# Substitutions at the interface between a nanobody and YdeA

The target was the putative protease YdeA from Clostridium.

Target sequence: MKKEILVFIFDGYADWESAYICSELNGAETDYIVKTISIDKEPKVSMGGFRIIPDYSVIDHPKNFEMLLLIGGYAWSEQKNNAIKPVVEHAVQNHIHSSSNL

Starting nanobody, numbered sequentially along the chain: DVQLVESGGGLVQAGGSLRLSCAASGFTFSFAAMYWGRQAPGKGREWVSGIVEIFGITAYASSVKGRFTISRDNAKNTLYLQMNNLKPEDTALYYCVKGKDLPGFPSVVVIGPFYWGQGTQVTVSS

Here is the predicted structure of the unmutated complex.
């Protein structure tokens, strides 16, 4: 099965970064599938005006995922986006505790 | 090529202090989220601290909070860990850690998988 990559989207996220990255990672010849995550399941509006419904929220994300990608944008420093912190901590801890990379 | 070279480890008495450094090269340091990890003898790797630019914050494992301080100097491409009030249980090989880059996207923060340095040994005697 393909490994999930979680991309954090929020109101004002940068379309151009997310669009290119997601296209490259979600290809048929990759081992990855891209899913979106946000602070809740309500639609998010990109810098370019696209409305995206997140696949996951910070409450219902899977425990196992290959990467978490944090994308820039207008409002990335907004206080409500701090709700992603537990997911960031989970990803860091999960990879550090299971990693044998050198 | 990403290179992470740790230094500043050594032998220190309990209650003492050390400052670890990590010289980084091969990537745009100012955009990277950076971390410290450690591995005690006979134990698995453990997260110690992180500095994540997108949130403008630092974070610490509960076992080191209040005693350790992560910082960075972007002009010198160097990550630091100031360790105070060291305890024998802090004895470990300490690693500088960076998330992997996505070519062409230096401003995107990637959380796992990681590049790890070679480590610097910290030994705290009782």
């Amino acid at each position: 099965m393909k490994k999930e990559i979680l991309v954090f989207i929020f109101d004002g996220y940068a379309d151009w970064e997310s669009a290119y990255i997601c296209s490259e990672l979600n290809g048929a010849e990759t081992d990855y599938i891209v899913k979106t995550i946000s602070i809740d399941k309500e639609p998010k509006v990109s810098m370019g005006g696209f409305r995206i419904i997140p696949d996951y929220s910070v409450i219902d994300h899977p425990k196992n995922f290959e990467m978490l990608l944090l994308i820039g944008g207008y409002a990335w420093s907004e206080q409500k986006n701090n709700a992603i912190k537990p997911v960031v901590e989970h990803a860091v801890q999960n990879h550090i505790h299971s990693s044998s990379n050198l | 090529d990403v290179q992470l070279v740790e230094s500043g480890g050594g032998l220190v008495q309990a209650g003492g202090s050390l400052r670890l450094s990590c010289a980084a090269s091969g990537f745009t340091f100012s955009f990277a989220a950076m971390y410290w990890g450690r591995q005690a003898p006979g134990k698995g790797r453990e997260w110690v601290s992180g500095i994540v630019e997108i949130f403008g914050i630092t974070a610490y494992a509960s076992s080191v909070k209040g005693r350790f301080t992560i910082s960075r100097d972007n002009a010198k491409n160097t990550l630091y860990l100031q360790m105070n009030n060291l305890k024998p249980e802090d004895t470990a090989l300490y690693y500088c850690v960076k998330g992997k880059d996505l070519p062409g996207f230096p401003s995107v923060v990637v959380i796992g998988p990681f590049y790890w340095g070679q480590g610097t040994q910290v030994t705290v005697s009782s």

All structures and binding outcomes were predictions from a modeled interface, and none was measured.

## The CDR loops and their target partners

The first design combined Y35R in CDR1 with P113L in CDR3, and there was reason to expect weaker binding. In the starting nanobody, Y35 had rested against target V92 and P113 against target M67. The variant could not be placed reliably, so a penalty for putting charge beside valine, or for removing a rigid proline, remained conjecture.

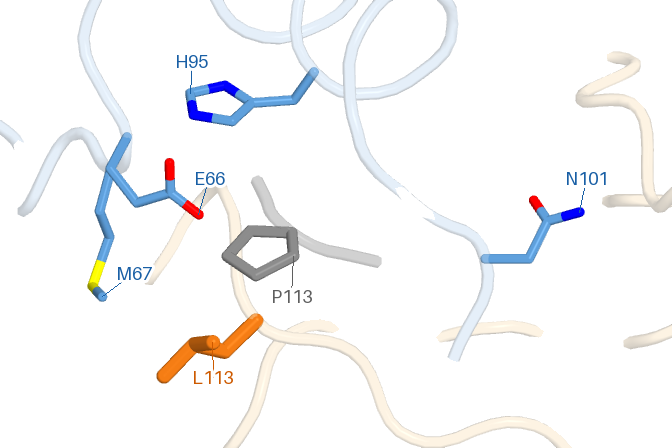
P113L with target E66, M67, H95 and N101; close-ups show the old side chain in gray, the new in orange and target residues in blue. Each close-up shows one of several predicted models, with close polar atoms joined by dashes; the description keeps to bonds found in a majority of the models.

The design carrying I54K in CDR2 and S107N in CDR3 looked like an improvement in predicted binding. Binder K54 only grazed target W76, against which isoleucine had packed. Binder N107 kept serine's hydrogen bond to target E17 and added packing, plausibly through the amide's longer reach. Binder F55 also gained contacts with target I71, G72 and W76. Both substitutions entered the parent sequence, the best design so far, on which new designs were built.

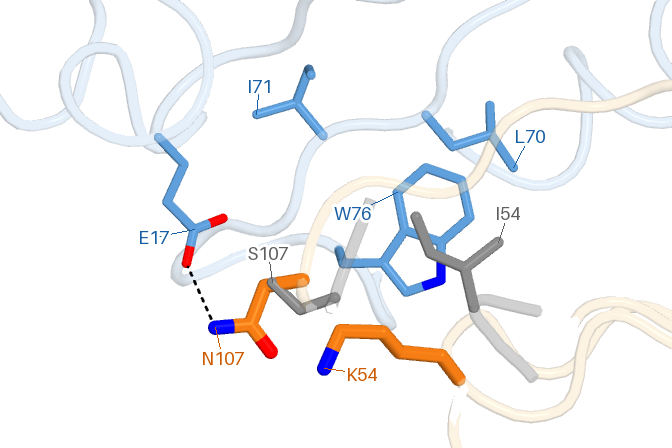
S107N and I54K with target E17, L70, I71 and W76.

Once F55G in CDR2 and L102Y in CDR3 were made, the modeled interaction was severely undermined. Binder F55 had covered target L70, I71, G72 and W76, while binder L102 had met target I21. No dependable complex emerged, although stripping a ring from a nonpolar patch was a plausible cost. The parent sequence was retained.

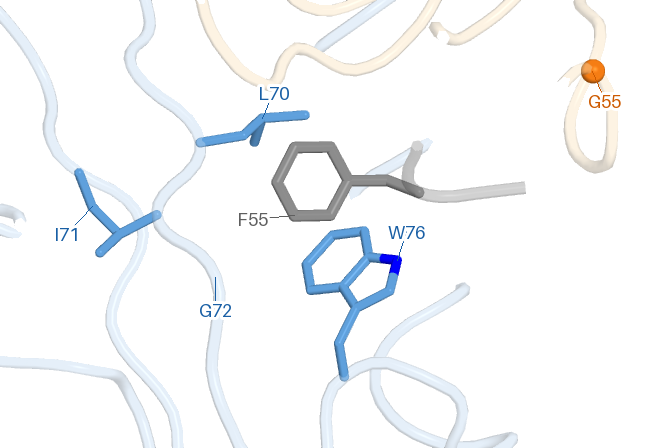
F55G, laid onto the earlier design's pose, with target L70, I71, G72 and W76.

Next to the parent sequence, the variant with G56S in CDR2 and F114L in CDR3 was predicted to bind far better. Binder F114 had lacked a stable partner in the parent, whereas L114 lay against target H95 and I96, suggesting that leucine fitted this helix more readily than a flat ring. Binder position 56 lost its marginal contact with target W76. Both substitutions were carried forward, their contributions unseparated.

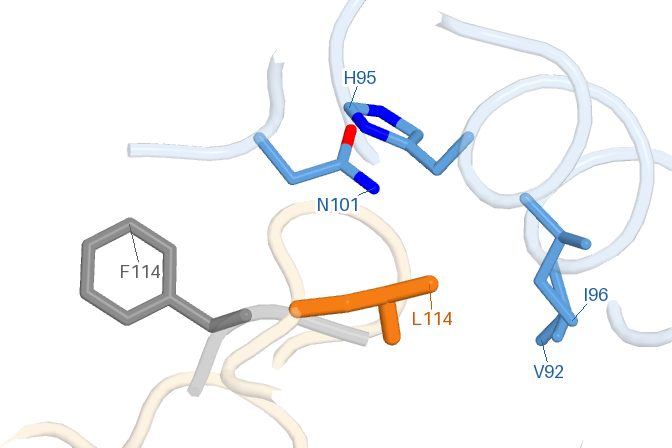
F114L with target V92, H95, I96 and N101.

## The binder's aromatic side chains

The CDR3 mutant L102I/F105V was expected to bind less avidly than the parent sequence and was set aside. Binder I102 still reached target I21, but V105 touched only target Y20, where phenylalanine had spanned Y20 and I21. Valine was probably too short to cover both helical residues. A new salt bridge from binder K54 to target E17 evidently did not compensate.

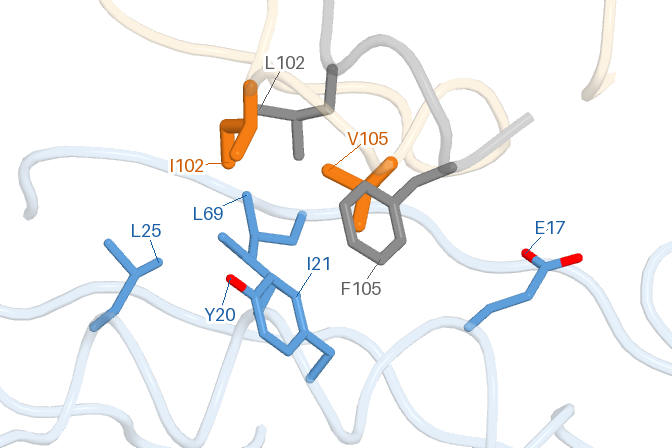
F105V and L102I with target E17, Y20, I21, L25 and L69.

According to the structural model, Y35H with F55R decreased binding, and neither was kept. Binder H35 lost tyrosine's contact with target V92, and R55 held none of the patch from target L70 to W76 that phenylalanine had covered. These largely nonpolar surfaces presumably offered little to more polar side chains.

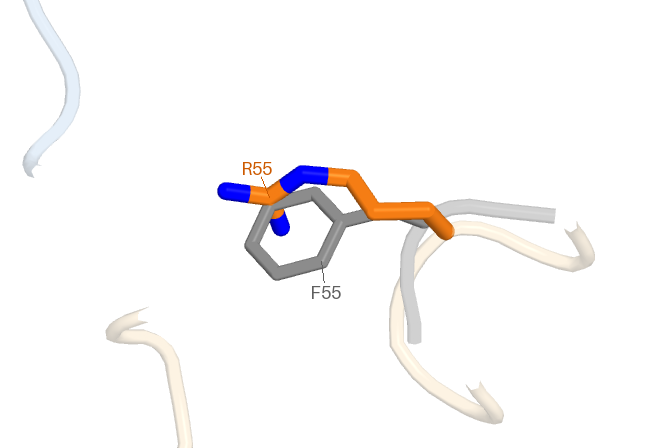
F55R, with the old binder laid onto the new pose and no target residue near enough to draw.

For F105G with V108I, both in CDR3, there was reason to expect much weaker binding than in the parent sequence. Glycine gave up target Y20 and I21. Binder I108, although larger than valine, retained only target I21 and lost E17 and I71. Both changes thus thinned the packing on one target helix, a likely reason the design fell behind.

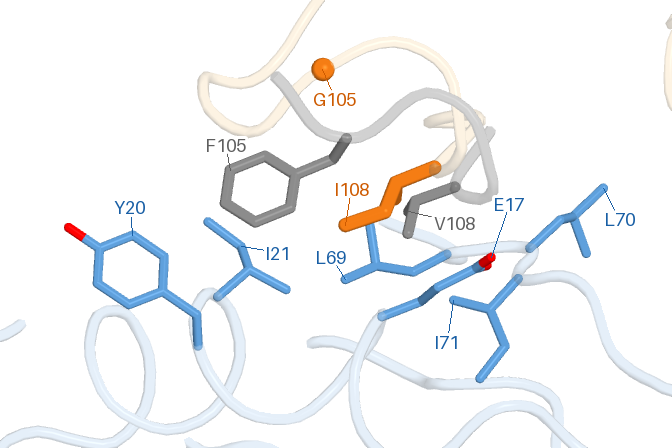
V108I and F105G with target E17, Y20, I21, L69, L70 and I71.

The F105G/V109I mutant looked like a large step backward in predicted binding. Binder position 109 kept its main-chain hydrogen bond to target L70, with no new packing from the added methyl group, while G105 again left target Y20 and I21 uncovered. The recurrence implicated the missing ring, although F105G was never examined alone.

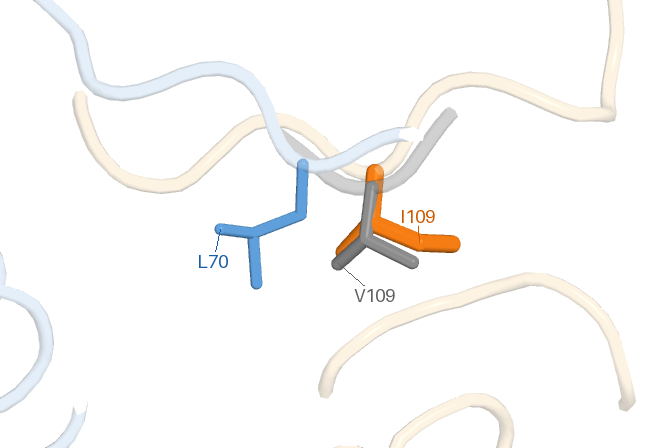
V109I with target L70.

## The target strand and its neighboring helix

Once A59W in CDR2 and I111A in CDR3 were introduced, the computed interaction was greatly weakened. Binder W59 exchanged alanine's contact with target E89 for packing on K85 and V88 and a hydrogen bond to the K85 backbone. Binder A111 still paired with the strand at target L68 but no longer reached L70 or V88. Tryptophan's gains apparently could not offset this lost packing between strand and helix.

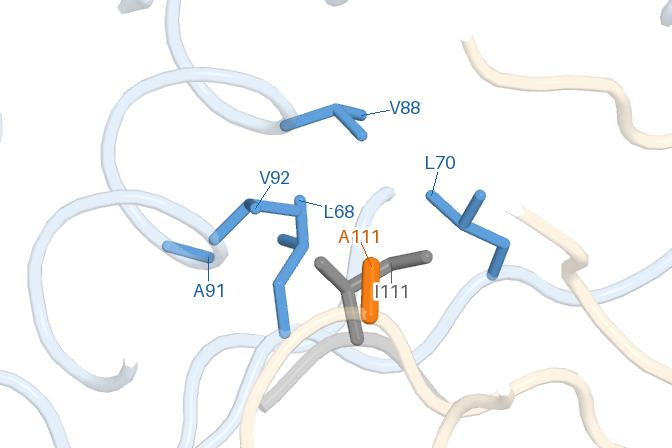
I111A with target L68, L70, V88, A91 and V92.

Compared with the parent sequence, the I111Y/L114V variant was predicted to bind far worse. Binder I111 had fitted among target L68, L70 and V88, and L114 against target H95 and I96. Tyrosine may have been too bulky and valine too short, but the variant yielded no reliable structure in which to check either idea.

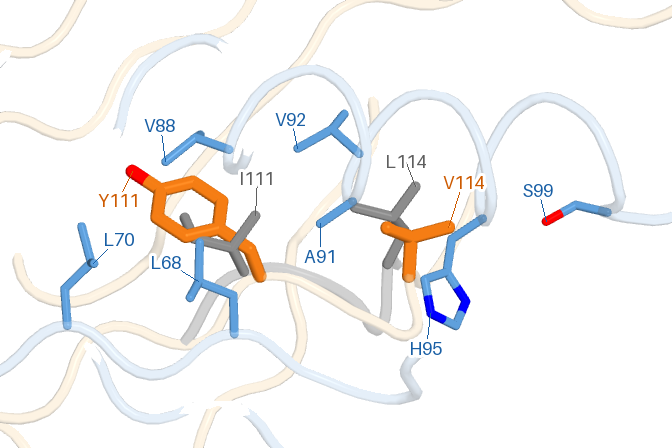
I111Y and L114V with target L68, L70, V88, A91, V92, H95 and S99.

The I111M/L114Y mutant was expected to bind much less avidly than the parent sequence. Methionine reproduced isoleucine's contacts, whereas binder Y114 left target H95 and I96 and merely brushed the target's L102. This echoed phenylalanine's inconsistent packing at that position and suggested a preference for leucine, although a cost from methionine's flexibility could not be excluded.

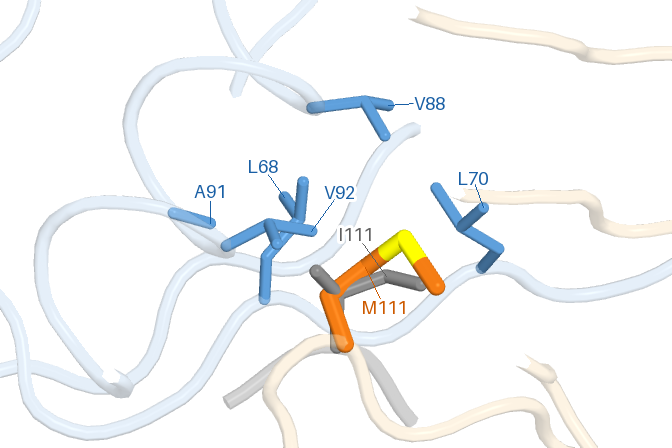
I111M with target L68, L70, V88, A91 and V92.

In the structural model, S56D with P113G sharply decreased binding. Binder D56, replacing an unengaged serine, only skimmed target K85 despite their opposite charges. Binder G113 kept little of proline's packing against target M67 and H95, and F55 lost target I71 and G72. Glycine may have loosened CDR3 as well as removing nonpolar surface.

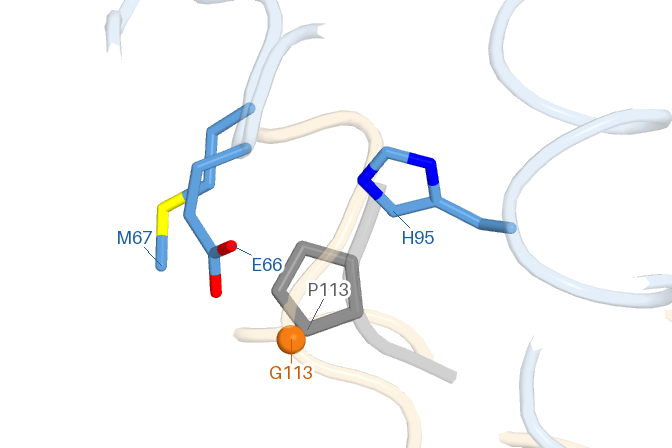
P113G with target E66, M67 and H95.

With Y35W and I111A, there was reason to expect far weaker binding, and the parent sequence again stood. Binder W35 kept target V92 and added I96. Binder A111 preserved its backbone bond to target L68, but its packing moved from target L68, L70 and V88 to A91 and H95. As before, backbone pairing seemed insufficient without a substantial side chain there.

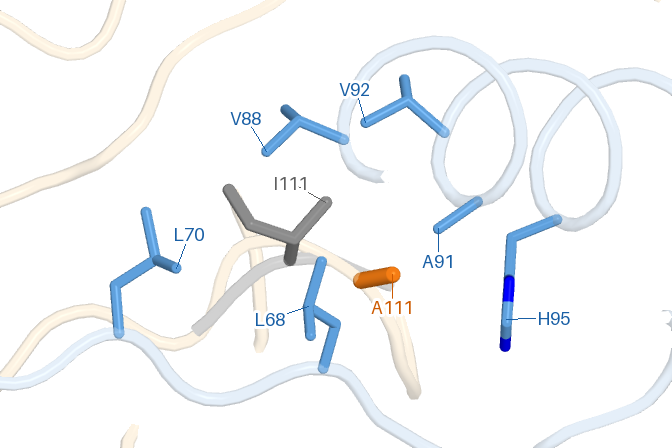
I111A with target L68, L70, V88, A91, V92 and H95.

## From the base of CDR3 along the loop

The S56G/V97M mutant looked like an improvement in modeled binding and became the parent sequence. The restored binder G56 formed a backbone hydrogen bond with target N81, and M97, at the base of CDR3, reached target I96; neither predecessor had held a stable contact. Glycine's conformational freedom and methionine's length may both have helped. Framework residues R45 and W47 of the binder also gained backbone hydrogen bonds with target Q93.

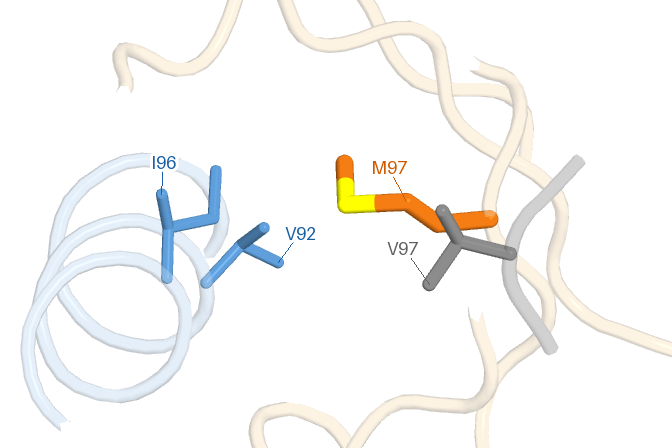
V97M with target V92 and I96.

Once D101S and F105L were made, the predicted interaction was badly undermined. Binder position 101 had no lasting target contact before or after. Binder L105 kept target Y20 and I21 but traded E24 for W16 and E17. The nanobody shifted, and its R45 lost target Q93 and I96, suggesting that leucine's local packing did not make up for disruption elsewhere.

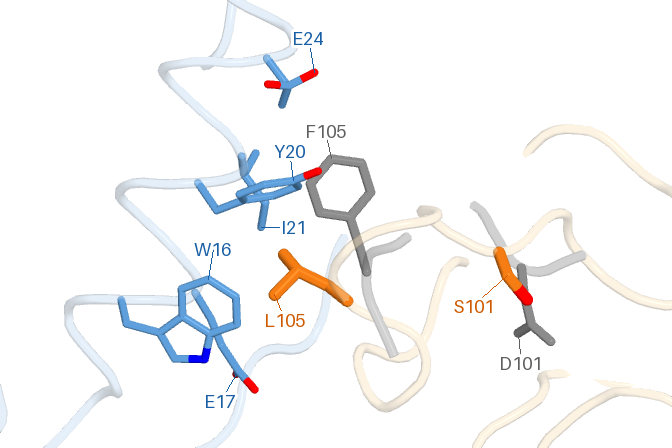
F105L and D101S with target W16, E17, Y20, I21 and E24.

Next to the parent sequence, the F105L/L114G variant was computed to bind worse. Binder L105 again traded target E24 for E17 in a shifted complex, and G114 relinquished target V92, H95 and I96. Lost nonpolar packing was a plausible cause, but the contacts did not explain why the decline was smaller than in the preceding design.

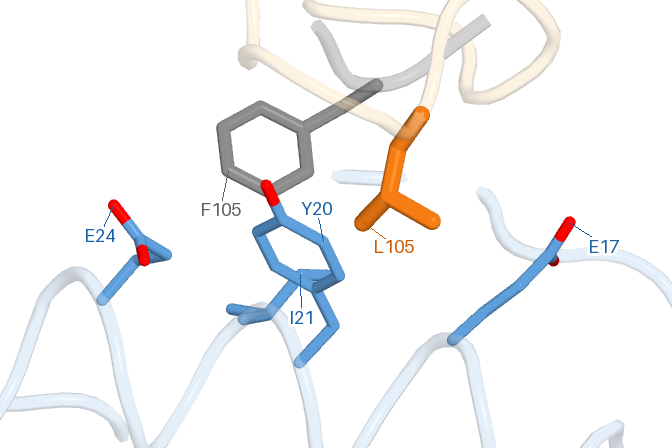
F105L with target E17, Y20, I21 and E24.

The K100R/V109I mutant was expected to bind far less avidly than the parent sequence. Binder position 100 moved from glancing contacts with target N101 and L102 to an equally faint one with M67, while I109 kept the backbone bond to target L70. Elsewhere, binder F105 lost target E24 and binder V108 lost target I21. These small changes did not readily explain so large an effect from conservative substitutions.

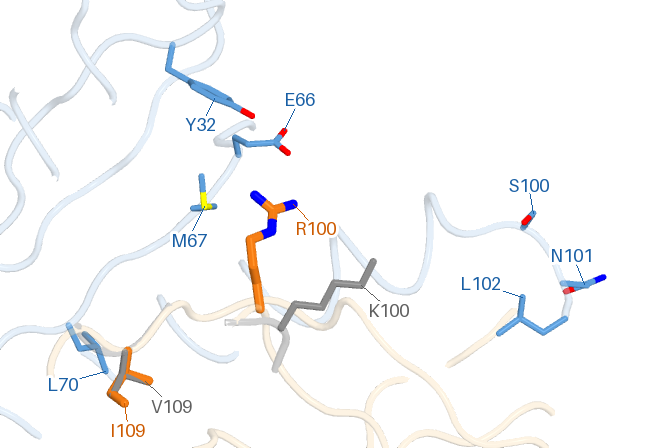
V109I and K100R with target Y32, E66, M67, L70, S100, N101 and L102.

According to the structural model, V108L with I111K greatly decreased binding. Binder V108 had nestled against target I21, L69 and I71, and binder I111 against target L68, L70 and V88. No trustworthy arrangement was obtained for the variant. Burying lysine's charge among nonpolar residues would probably be costly, and leucine may have added crowding.

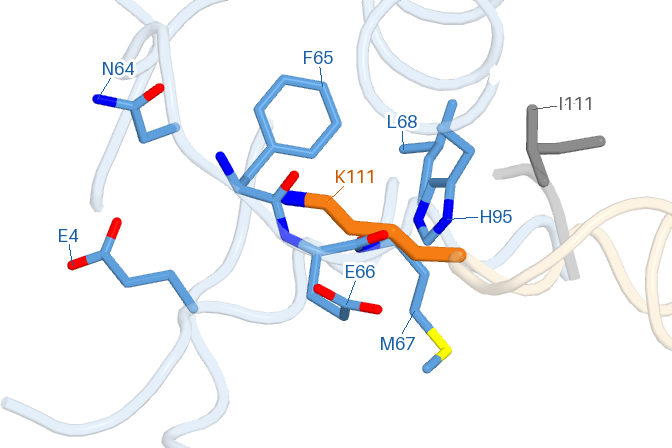
I111K, laid onto the earlier design's pose, with target E4, N64, F65, E66, M67, L68 and H95.

## The interface as a whole

The best design carried I54K, V97M, S107N and F114L, with position 56 returned to glycine. It had a confidently modeled interface and was predicted to bind far better than the starting nanobody.

Final sequence: DVQLVESGGGLVQAGGSLRLSCAASGFTFSFAAMYWGRQAPGKGREWVSGIVEKFGITAYASSVKGRFTISRDNAKNTLYLQMNNLKPEDTALYYCMKGKDLPGFPNVVVIGPLYWGQGTQVTVSS

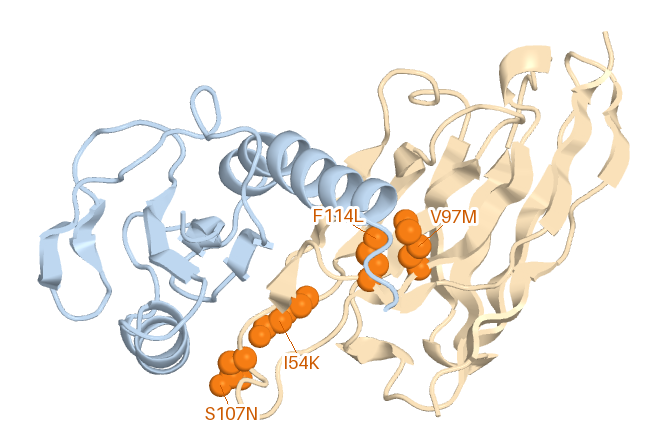
The final complex, with the target in pale blue, the binder in pale orange and side chains differing from the start as orange spheres.

The predictions favored a binder whose CDR3 paired with the target strand, through backbone bonds from V109 to target L70 and from I111 to target L68, surrounded by closely fitted nonpolar side chains. On the binder, they favored isoleucine at 111 between strand and helix, valines at 108 and 109, and proline at 113. Phenylalanine was preferred at 55, over target L70, I71 and W76, and at 105, over target Y20, I21 and E24. The target helix bearing V92 and I96 was best served by binder Y35 with aliphatic M97 and L114, while binder N107 and G56 suited the polar target residues E17 and N81.

The predictions disfavored designs that shrank binder positions 55, 105 or 111, placed positive charge at 35, 55 or 111, or put glycine at 113 or 114. Aromatic residues at 111 and 114 also fared poorly. Because substitutions were always made in pairs, each of these positional preferences remained an inference.